Side-chain changes in a nanobody against a plant MO25-like protein

The target is an MO25-like protein from flowering plants (Mesangiospermae), or possibly one domain of it. Its site is mostly helical, with a nonpolar patch beside a more polar, largely acidic surface.

Target sequence: MLLDRSNSGVMMRYVSSKDNLRILMNLLRESSKNIQLEAFHVFKLFAANQSKPPEIVSILIANRSKLLRFFADFKTEKEDEQFEADKAQVVKEITVLQQTDRQ

Starting nanobody, 125 residues: EVQLVESGGGVVQPGGSLRLSCAASGFPLGFYAMYWYRQAAGIERELIAAIGVFGTTNYVDSVKGRFTISRDNSENTMYLQMNSLRAEDTGLYYCARSRYLSSARRLTGVRVDSWGQGTLVTVSS

This is the structural model for those sequences.
Amino acid sequence: MLLDRSNSGVMMRYVSSKDNLRILMNLLRESSKNIQLEAFHVFKLFAANQSKPPEIVSILIANRSKLLRFFADFKTEKEDEQFEADKAQVVKEITVLQQTDRQ
Amino acid sequence: EVQLVESGGGVVQPGGSLRLSCAASGFPLGFYAMYWYRQAAGIERELIAAIGVFGTTNYVDSVKGRFTISRDNSENTMYLQMNSLRAEDTGLYYCARSRYLSSARRLTGVRVDSWGQGTLVTVSS
């Protein structure tokens, strides 16, 4: 999968897939804490992508309230500055998402 | 499993250039923040360069303008282009991986979750 040198956007293809995003969101919702943490690591790439396709934006907006509520309580057991910085970035990206008809 | 393998080290004259490679296997390199560290004899490993998931790069002052970090996700490989090499650049160079997107901003407090074995760079007068 990652051997296609003509496409520097292999990661962009991954974070543009609605099927991948749906799998990750299900893992965040329905899994143990350890699995949620691993799913968060991958999910944050979707949220941080500055070139999101419309279908990804639509899914994130449709689930914005659920995602923000989840992240409000999503914590590590010990203080983890890097985890909190990444979570804050994800929350920021989801919070500011807009489609043109949202004005 | 997860592996990072550095190559491209060697002996070079002051003022010379070298390009180091870090080949990754077991994970897609483009989904992680990636780093170059170096270690001179008797000194702790020093973070020298970082590239974030979305391509933002950062360097310590001692290499800024001389070293360039880059990566090729299709080859699953990271690079360090080292120009204008000096005797103080001699050391063992390691690549490193982190899952934290924001860790490279100040080049401090980086949490590395995987290391390579290192490649030796010798700058001899």

Both chains are numbered sequentially, without an antibody numbering scheme. Every structure and every effect on binding comes from a prediction model's assessment, not from measurement.

At the start, the binder's Phe31 in the CDR1 loop and Val53 and Phe54 in CDR2 cover target Met11 and Leu45. CDR3 takes the polar side, where Arg99 and Arg111 form salt bridges with target Glu38 and Asp80, respectively, and binder Tyr100, Leu101 and Ser102 gather around target Asp86.

The first mutant changes glycine 30 to aspartate, valine 53 to proline, leucine 101 to phenylalanine and valine 110 to proline, for a large predicted gain. Where glycine only grazed the target, Asp30 hydrogen-bonds to the backbone of target Val10 and Met11. These begin a helix, whose exposed amide groups probably suit a carboxylate. Phe101 adds a contact with target Leu45, Pro53 keeps Leu45 but leaves Met11, and Pro110 stays peripheral. Binder Phe31 and Phe54 also reach more of the nonpolar patch. The mutations cannot be credited separately, and all pass into the running best.

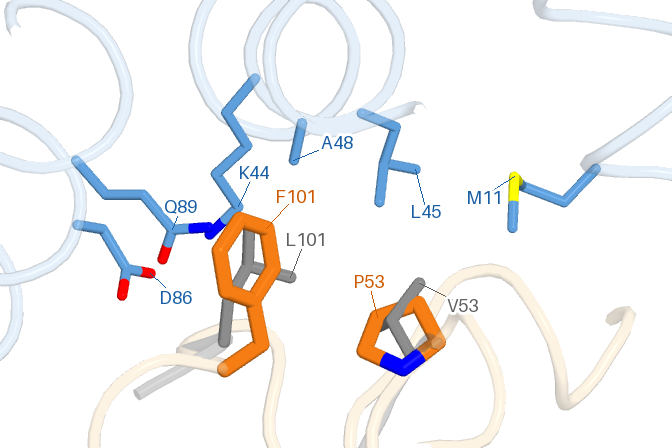
Leucine 101 to phenylalanine and valine 53 to proline, with old side chains gray, new ones orange, and target residues including Lys44, Leu45 and Asp86 blue. In every panel, a dashed line is a polar contact in that particular model; the text counts only contacts that most of the models share.

Changing proline 53 to tryptophan, arginine 99 to asparagine, phenylalanine 101 to glutamate and serine 103 to leucine ranks far worse than the running best. The model cannot place this binder reliably, so explanations rest on the old contacts. Asparagine cannot keep the salt bridge to target Glu38, and glutamate would bring a negative charge close to target Asp86.

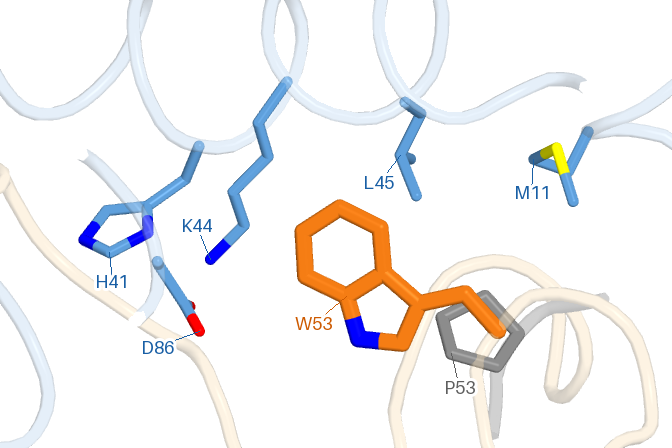
Proline 53 to tryptophan, overlaid on the earlier pose near target Met11, His41 and Leu45.

A large predicted loss follows from aspartate 30 to glycine, serine 102 to glycine and proline 110 to valine. In the running best, Ser102 hydrogen-bonds to target Ala85, Asp86 and Gln89. The new pose is uncertain, but removing both this hydroxyl and the Asp30 carboxylate plausibly loosens both sides of the interface.

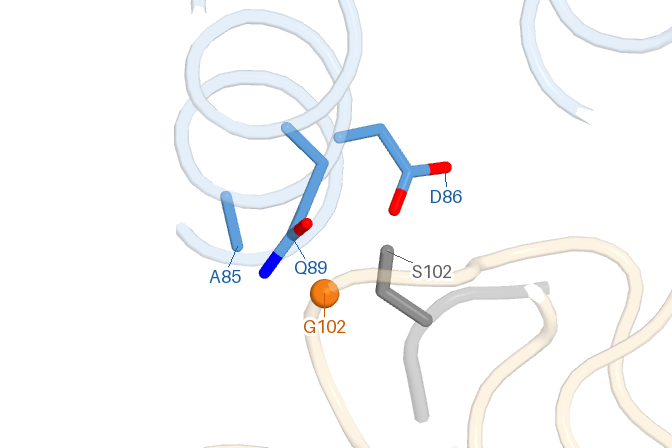
Serine 102 to glycine beside target Ala85, Asp86 and Gln89.

With proline 28 to serine, aspartate 30 to serine, serine 98 to arginine and tyrosine 100 to phenylalanine, the nanobody is much less likely to bind, by the model. No dependable complex emerges. Pro28 and Asp30 both met target Val10, and serines may be poor substitutes there. Ser98 had no steady target contact, so a bulky arginine might instead disturb the loop itself.

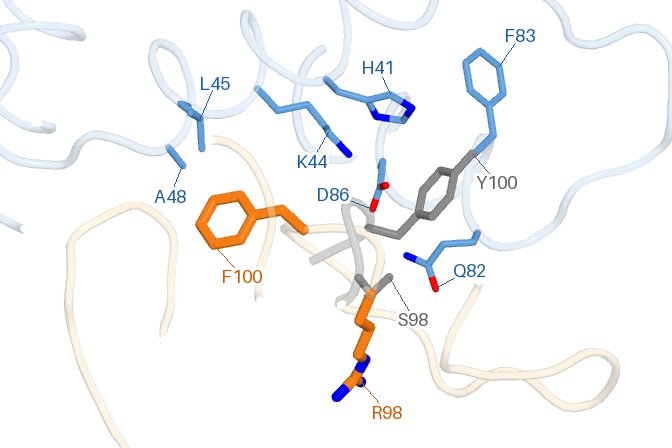
Tyrosine 100 to phenylalanine and serine 98 to arginine, with target His41, Phe83 and Asp86.

The mutant combining aspartate 30 to glycine, phenylalanine 54 to leucine and arginine 99 to tyrosine ranks far worse. Its placement is unresolved. The Phe54 ring had spanned target Met11, Met12, Leu45, Ala48 and Asn49, a surface that leucine probably covers less fully. The other mutations remove the charged groups that engaged the target's helix end and Glu38.

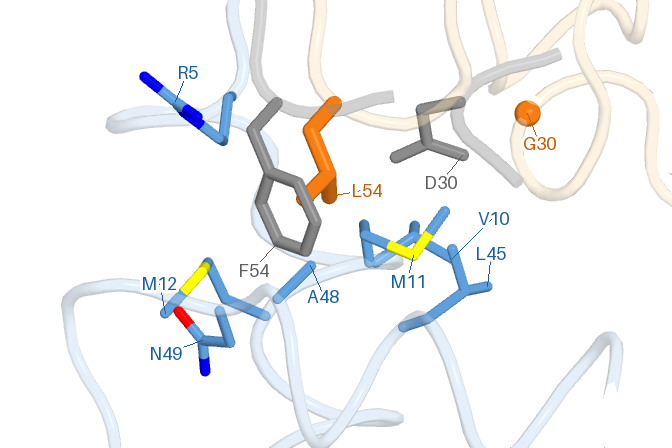
Phenylalanine 54 to leucine and aspartate 30 to glycine, with target Val10, Met11 and Leu45.

Mutating phenylalanine 31 to alanine, phenylalanine 54 to valine, glycine 109 to serine and arginine 111 to asparagine brings a large predicted loss. Phe31 had rested against target Val10, Met11, Tyr14 and Leu45. Although the model settles on no pose, shrinking both rings would be expected to uncover the nonpolar patch, and neutral asparagine cannot form a salt bridge with target Asp80.

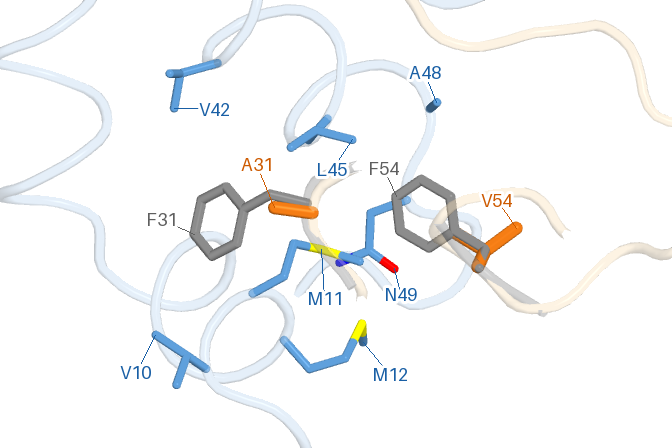
Phenylalanine 54 to valine and phenylalanine 31 to alanine, overlaid on the earlier pose near target Met11 and Leu45.

Aspartate 30 to glycine, proline 53 to threonine and serine 103 to arginine together rank far worse. The binder shifts, and none of the new residues holds a steady target contact. Its Phe31 loses target Val10, and its Phe54 loses Met12 and Leu45. A new salt bridge between binder Arg106 and target Glu81 apparently cannot compensate.

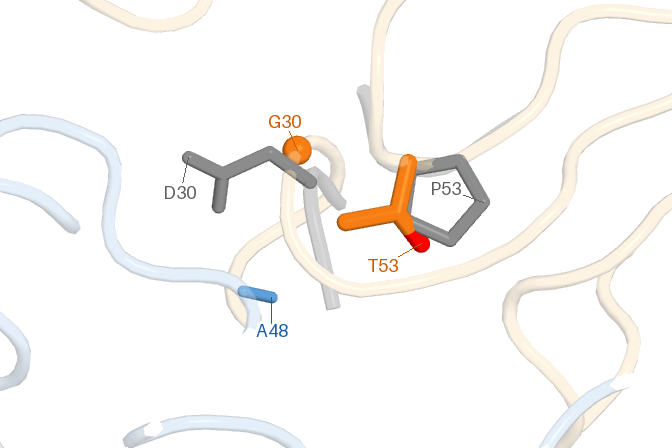
Aspartate 30 to glycine and proline 53 to threonine, with the old binder overlaid on the new pose and target Ala48 drawn.

For aspartate 30 to glycine, methionine 34 to threonine and proline 53 to isoleucine, the model finds binding much less likely. The hydrogen bonds to the helix end vanish, and Ile53 only brushes target Ala48. As the binder moves, its Phe31 trades target Val10 and Tyr14 for Met12, and its Phe54 trades Met11 for Gln89. This shift and the previous one suggest that Asp30, Pro53 or both help position the rings.

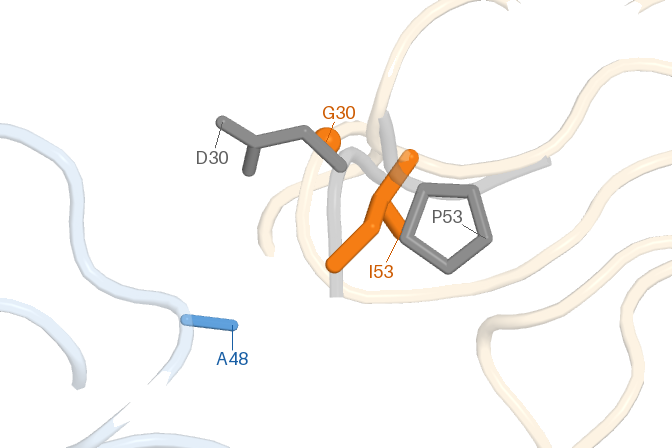
Aspartate 30 to glycine and proline 53 to isoleucine, with target Ala48 and the old binder superimposed on the new pose.

Changing phenylalanine 31 to arginine, serine 98 to leucine and arginine 106 to lysine gives a large predicted loss. Of the replaced residues, only Phe31 had substantial target contact. A charge on the nonpolar patch around target Met11 is the likeliest cause, though there is no trustworthy pose to support this.

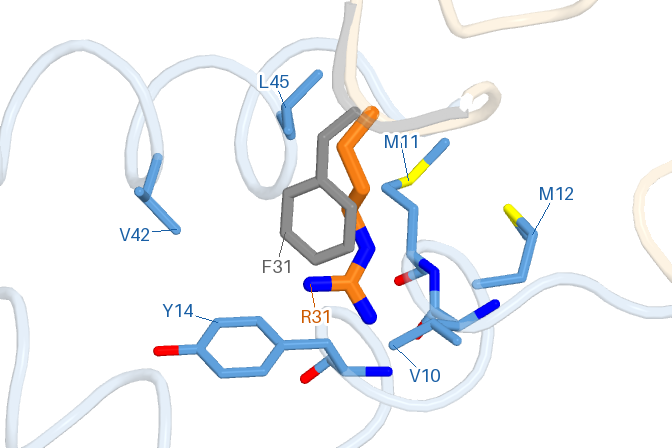
Phenylalanine 31 to arginine, set on the earlier pose among target Val10, Met11, Tyr14 and Leu45.

The mutant with proline 53 to tryptophan, tyrosine 100 to glutamine and phenylalanine 101 to glutamine ranks far worse. Its position on the target is unclear. Tyr100 had lain against target His41, Gln82, Phe83 and Asp86, and Phe101 against Lys44, Leu45 and Asp86. Flexible, polar glutamines probably cannot replace those flat surfaces, and tryptophan may crowd the space that proline occupied.

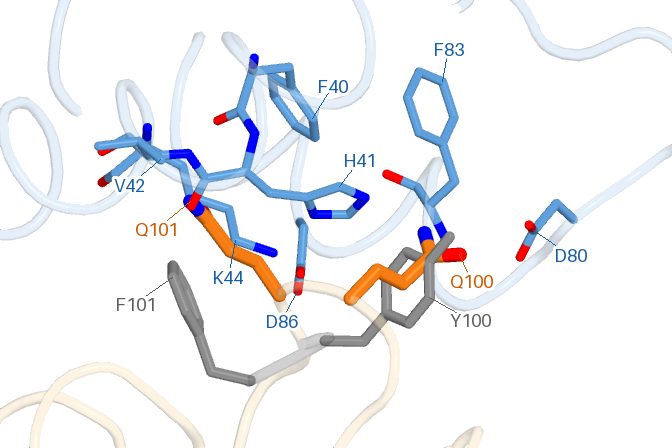
Tyrosine 100 and phenylalanine 101 to glutamine, overlaid on the earlier pose near target His41, Lys44 and Phe83.

Aspartate 30 to glycine, phenylalanine 101 to leucine and serine 102 to glycine produce a large predicted loss. The model offers no firm arrangement. Two mutations restore starting residues that lacked the helix-end hydrogen bonds and the added contact with target Leu45, while the third removes a hydroxyl that bonded to target Asp86.

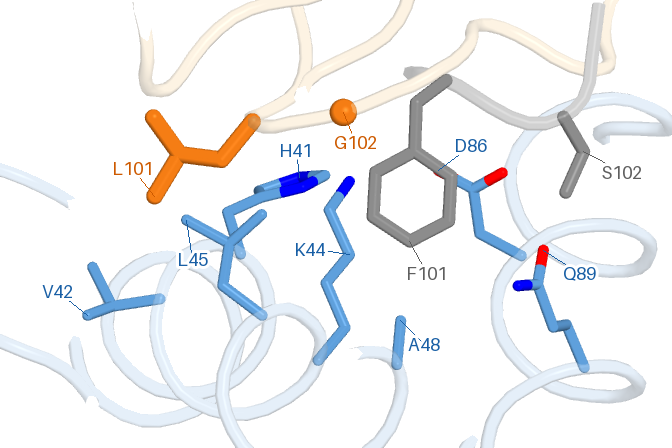
Phenylalanine 101 to leucine and serine 102 to glycine, placed on the earlier pose by target Lys44, Leu45 and Asp86.

After aspartate 30 to valine, phenylalanine 31 to tyrosine and arginine 111 to isoleucine, binding is predicted to be much less likely. Val30 makes no lasting contact, and Tyr31 retains only target Leu45, perhaps because its hydroxyl suits the nonpolar patch poorly. Ile111 keeps the backbone hydrogen bond to target Gln82 but loses the salt bridge to Asp80, which needs a positive side chain.

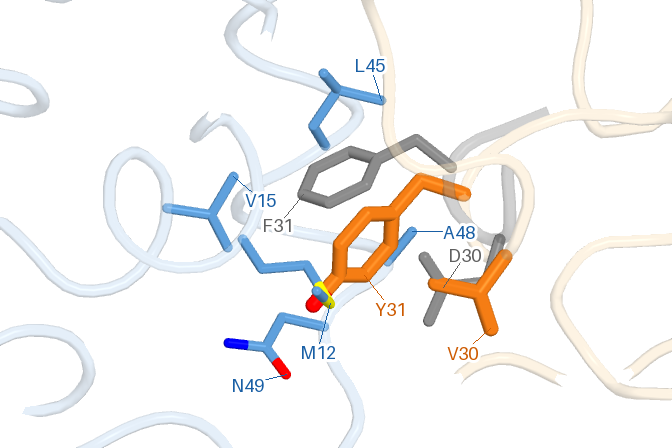
Phenylalanine 31 to tyrosine and aspartate 30 to valine, with the old binder overlaid on the new pose near target Met12 and Leu45.

Combining phenylalanine 31 to tryptophan, phenylalanine 54 to leucine, tyrosine 100 to histidine and serine 102 to glycine ranks far worse. No reliable pose is found. Positions 31 and 100 remain aromatic and position 54 nonpolar, so shape may matter beyond chemical class, but losing the serine's hydrogen bond to target Asp86 could also explain the result.

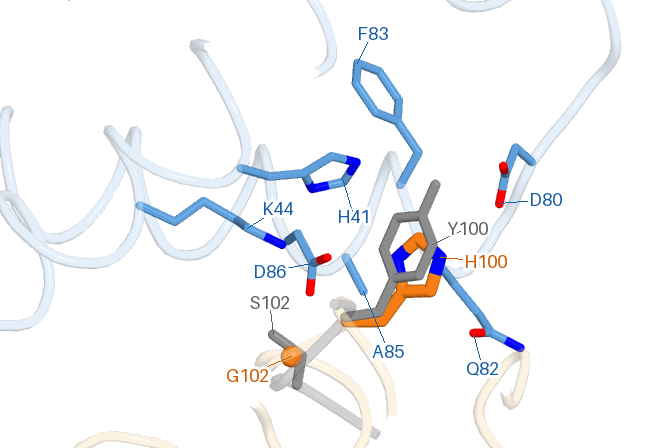
Tyrosine 100 to histidine and serine 102 to glycine, with target His41, Phe83 and Asp86.

A large predicted loss accompanies phenylalanine 31 to tyrosine, phenylalanine 54 to asparagine, tyrosine 100 to leucine and serine 103 to aspartate. The complex is too uncertain to show new contacts. The first two mutations add polarity where the binder covered target Met11 and Leu45, leucine removes the ring beside target His41, and aspartate may be repelled by the acidic surface.

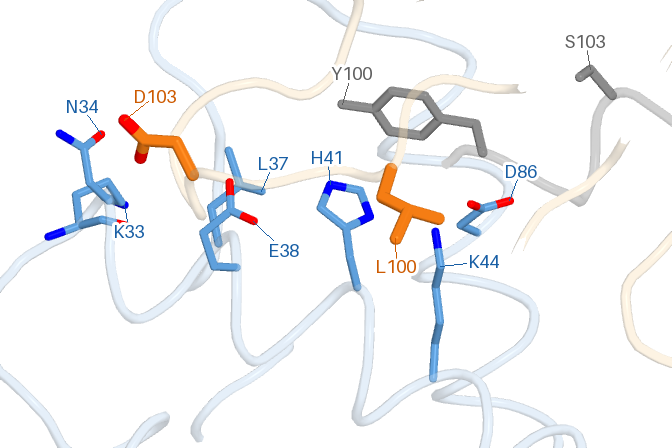
Tyrosine 100 to leucine and serine 103 to aspartate, superimposed on the earlier pose with target Glu38, His41 and Lys44.

Phenylalanine 54 to glutamine, arginine 99 to histidine and glycine 109 to tyrosine yield a mutant that ranks far worse. Gln54 holds only target Ala48, and His99 keeps target His41 and Lys44 but not the Glu38 salt bridge. The pose shifts, costing binder Asp30 its bond to target Val10. Tyr109 preserves the backbone bond to target Gln82, which points toward the other two mutations as causes.

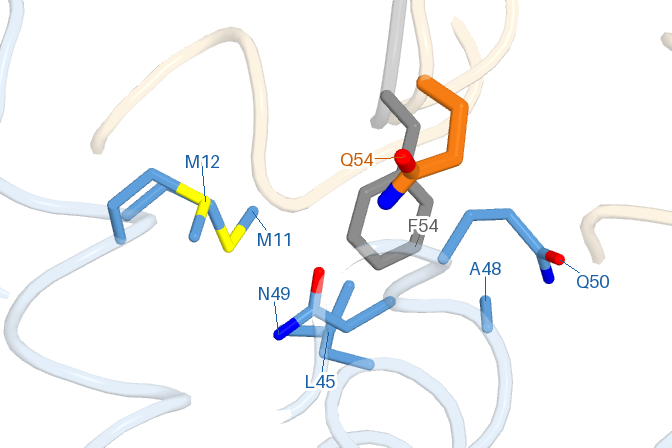
Phenylalanine 54 to glutamine among target Met11, Met12, Leu45, Ala48 and Asn49.

By the model, aspartate 30 to glycine, arginine 99 to tyrosine, phenylalanine 101 to leucine and glycine 109 to proline make binding much less likely. The binder finds no definite position. It lacks the side chains that bonded to the target's helix end and Glu38, and proline may distort the backbone that met target Gln82.

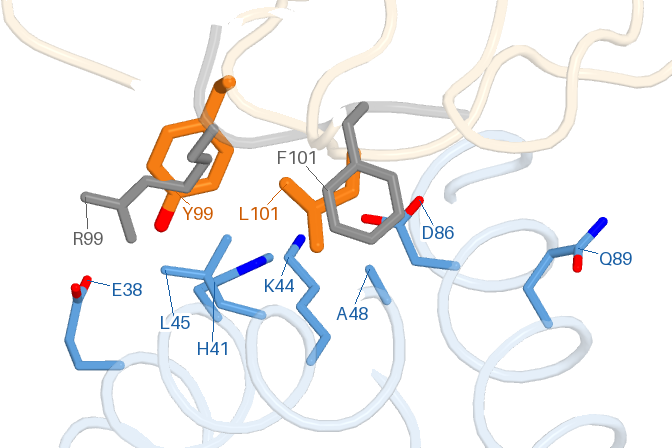
Phenylalanine 101 to leucine and arginine 99 to tyrosine, with target Glu38, His41, Lys44 and Leu45.

Changing aspartate 30 to glycine, phenylalanine 101 to leucine, serine 102 to asparagine and proline 110 to valine causes a large predicted loss. Gly30 merely skims target Met11, and Leu101 no longer reaches target Leu45. Asn102, though polar, keeps none of serine's contacts, suggesting that this spot favors a small side chain. Binder Arg111 also loses its backbone bond to target Gln82.

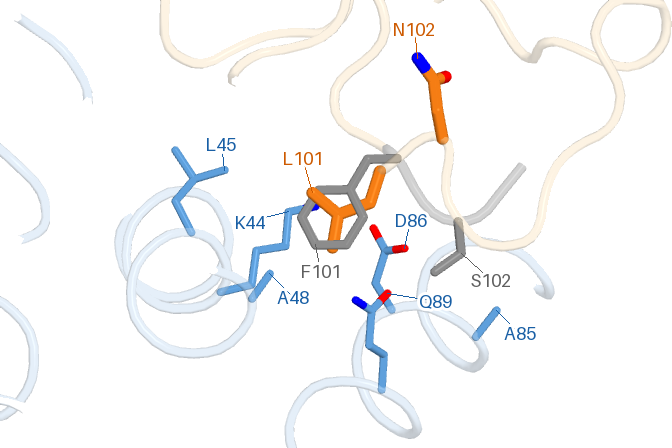
Phenylalanine 101 to leucine and serine 102 to asparagine, with target Leu45, Ala85, Asp86 and Gln89.

The mutant with alanine 33 to proline, tyrosine 100 to tryptophan and glycine 109 to asparagine ranks better and becomes the running best. Trp100 meets the same target residues as tyrosine, Asn109 keeps the backbone bond to target Gln82, and position 33 still has no steady contact. Binder Arg111 now also leans on that glutamine. Such similar contacts do not clearly explain the gain. The larger ring may fill its space better, or proline may stiffen CDR1.

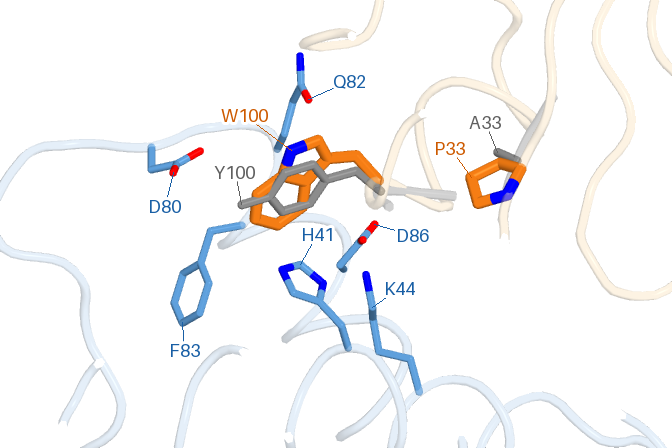
Tyrosine 100 to tryptophan and alanine 33 to proline, with target His41, Gln82, Phe83 and Asp86.

This mutant is the best design overall, carrying Asp30, Pro33, Pro53, Trp100, Phe101, Asn109 and Pro110. It ranks far better than the start, and its interface is predicted with confidence.

Final sequence: EVQLVESGGGVVQPGGSLRLSCAASGFPLDFYPMYWYRQAAGIERELIAAIGPFGTTNYVDSVKGRFTISRDNSENTMYLQMNSLRAEDTGLYYCARSRWFSSARRLTNPRVDSWGQGTLVTVSS

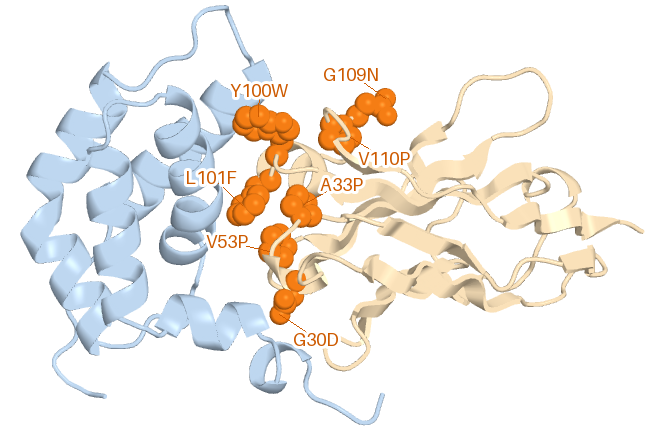
The final complex, with the target pale blue, the binder pale orange and side chains that differ from the start as orange spheres.

On the nonpolar side of this target, the predictions favor a binder with aspartate at 30 to bond to the backbone of target Val10 and Met11, phenylalanines at 31 and 54 to cover Met11 and Leu45, and a compact proline at 53. On the polar side, they favor binder arginines at 99 and 111 opposite target Glu38 and Asp80, large aromatic rings at 100 and 101 against target His41 and Lys44, and serine at 102 for target Asp86. Binder position 109 bonds through its backbone and need not be glycine.

The predictions disfavor designs that shrink the binder's rings, make them polar over the nonpolar patch, neutralize the salt-bridging arginines or remove Asp30 or Ser102. Because the mutations always come in groups, each of these preferences remains an inference.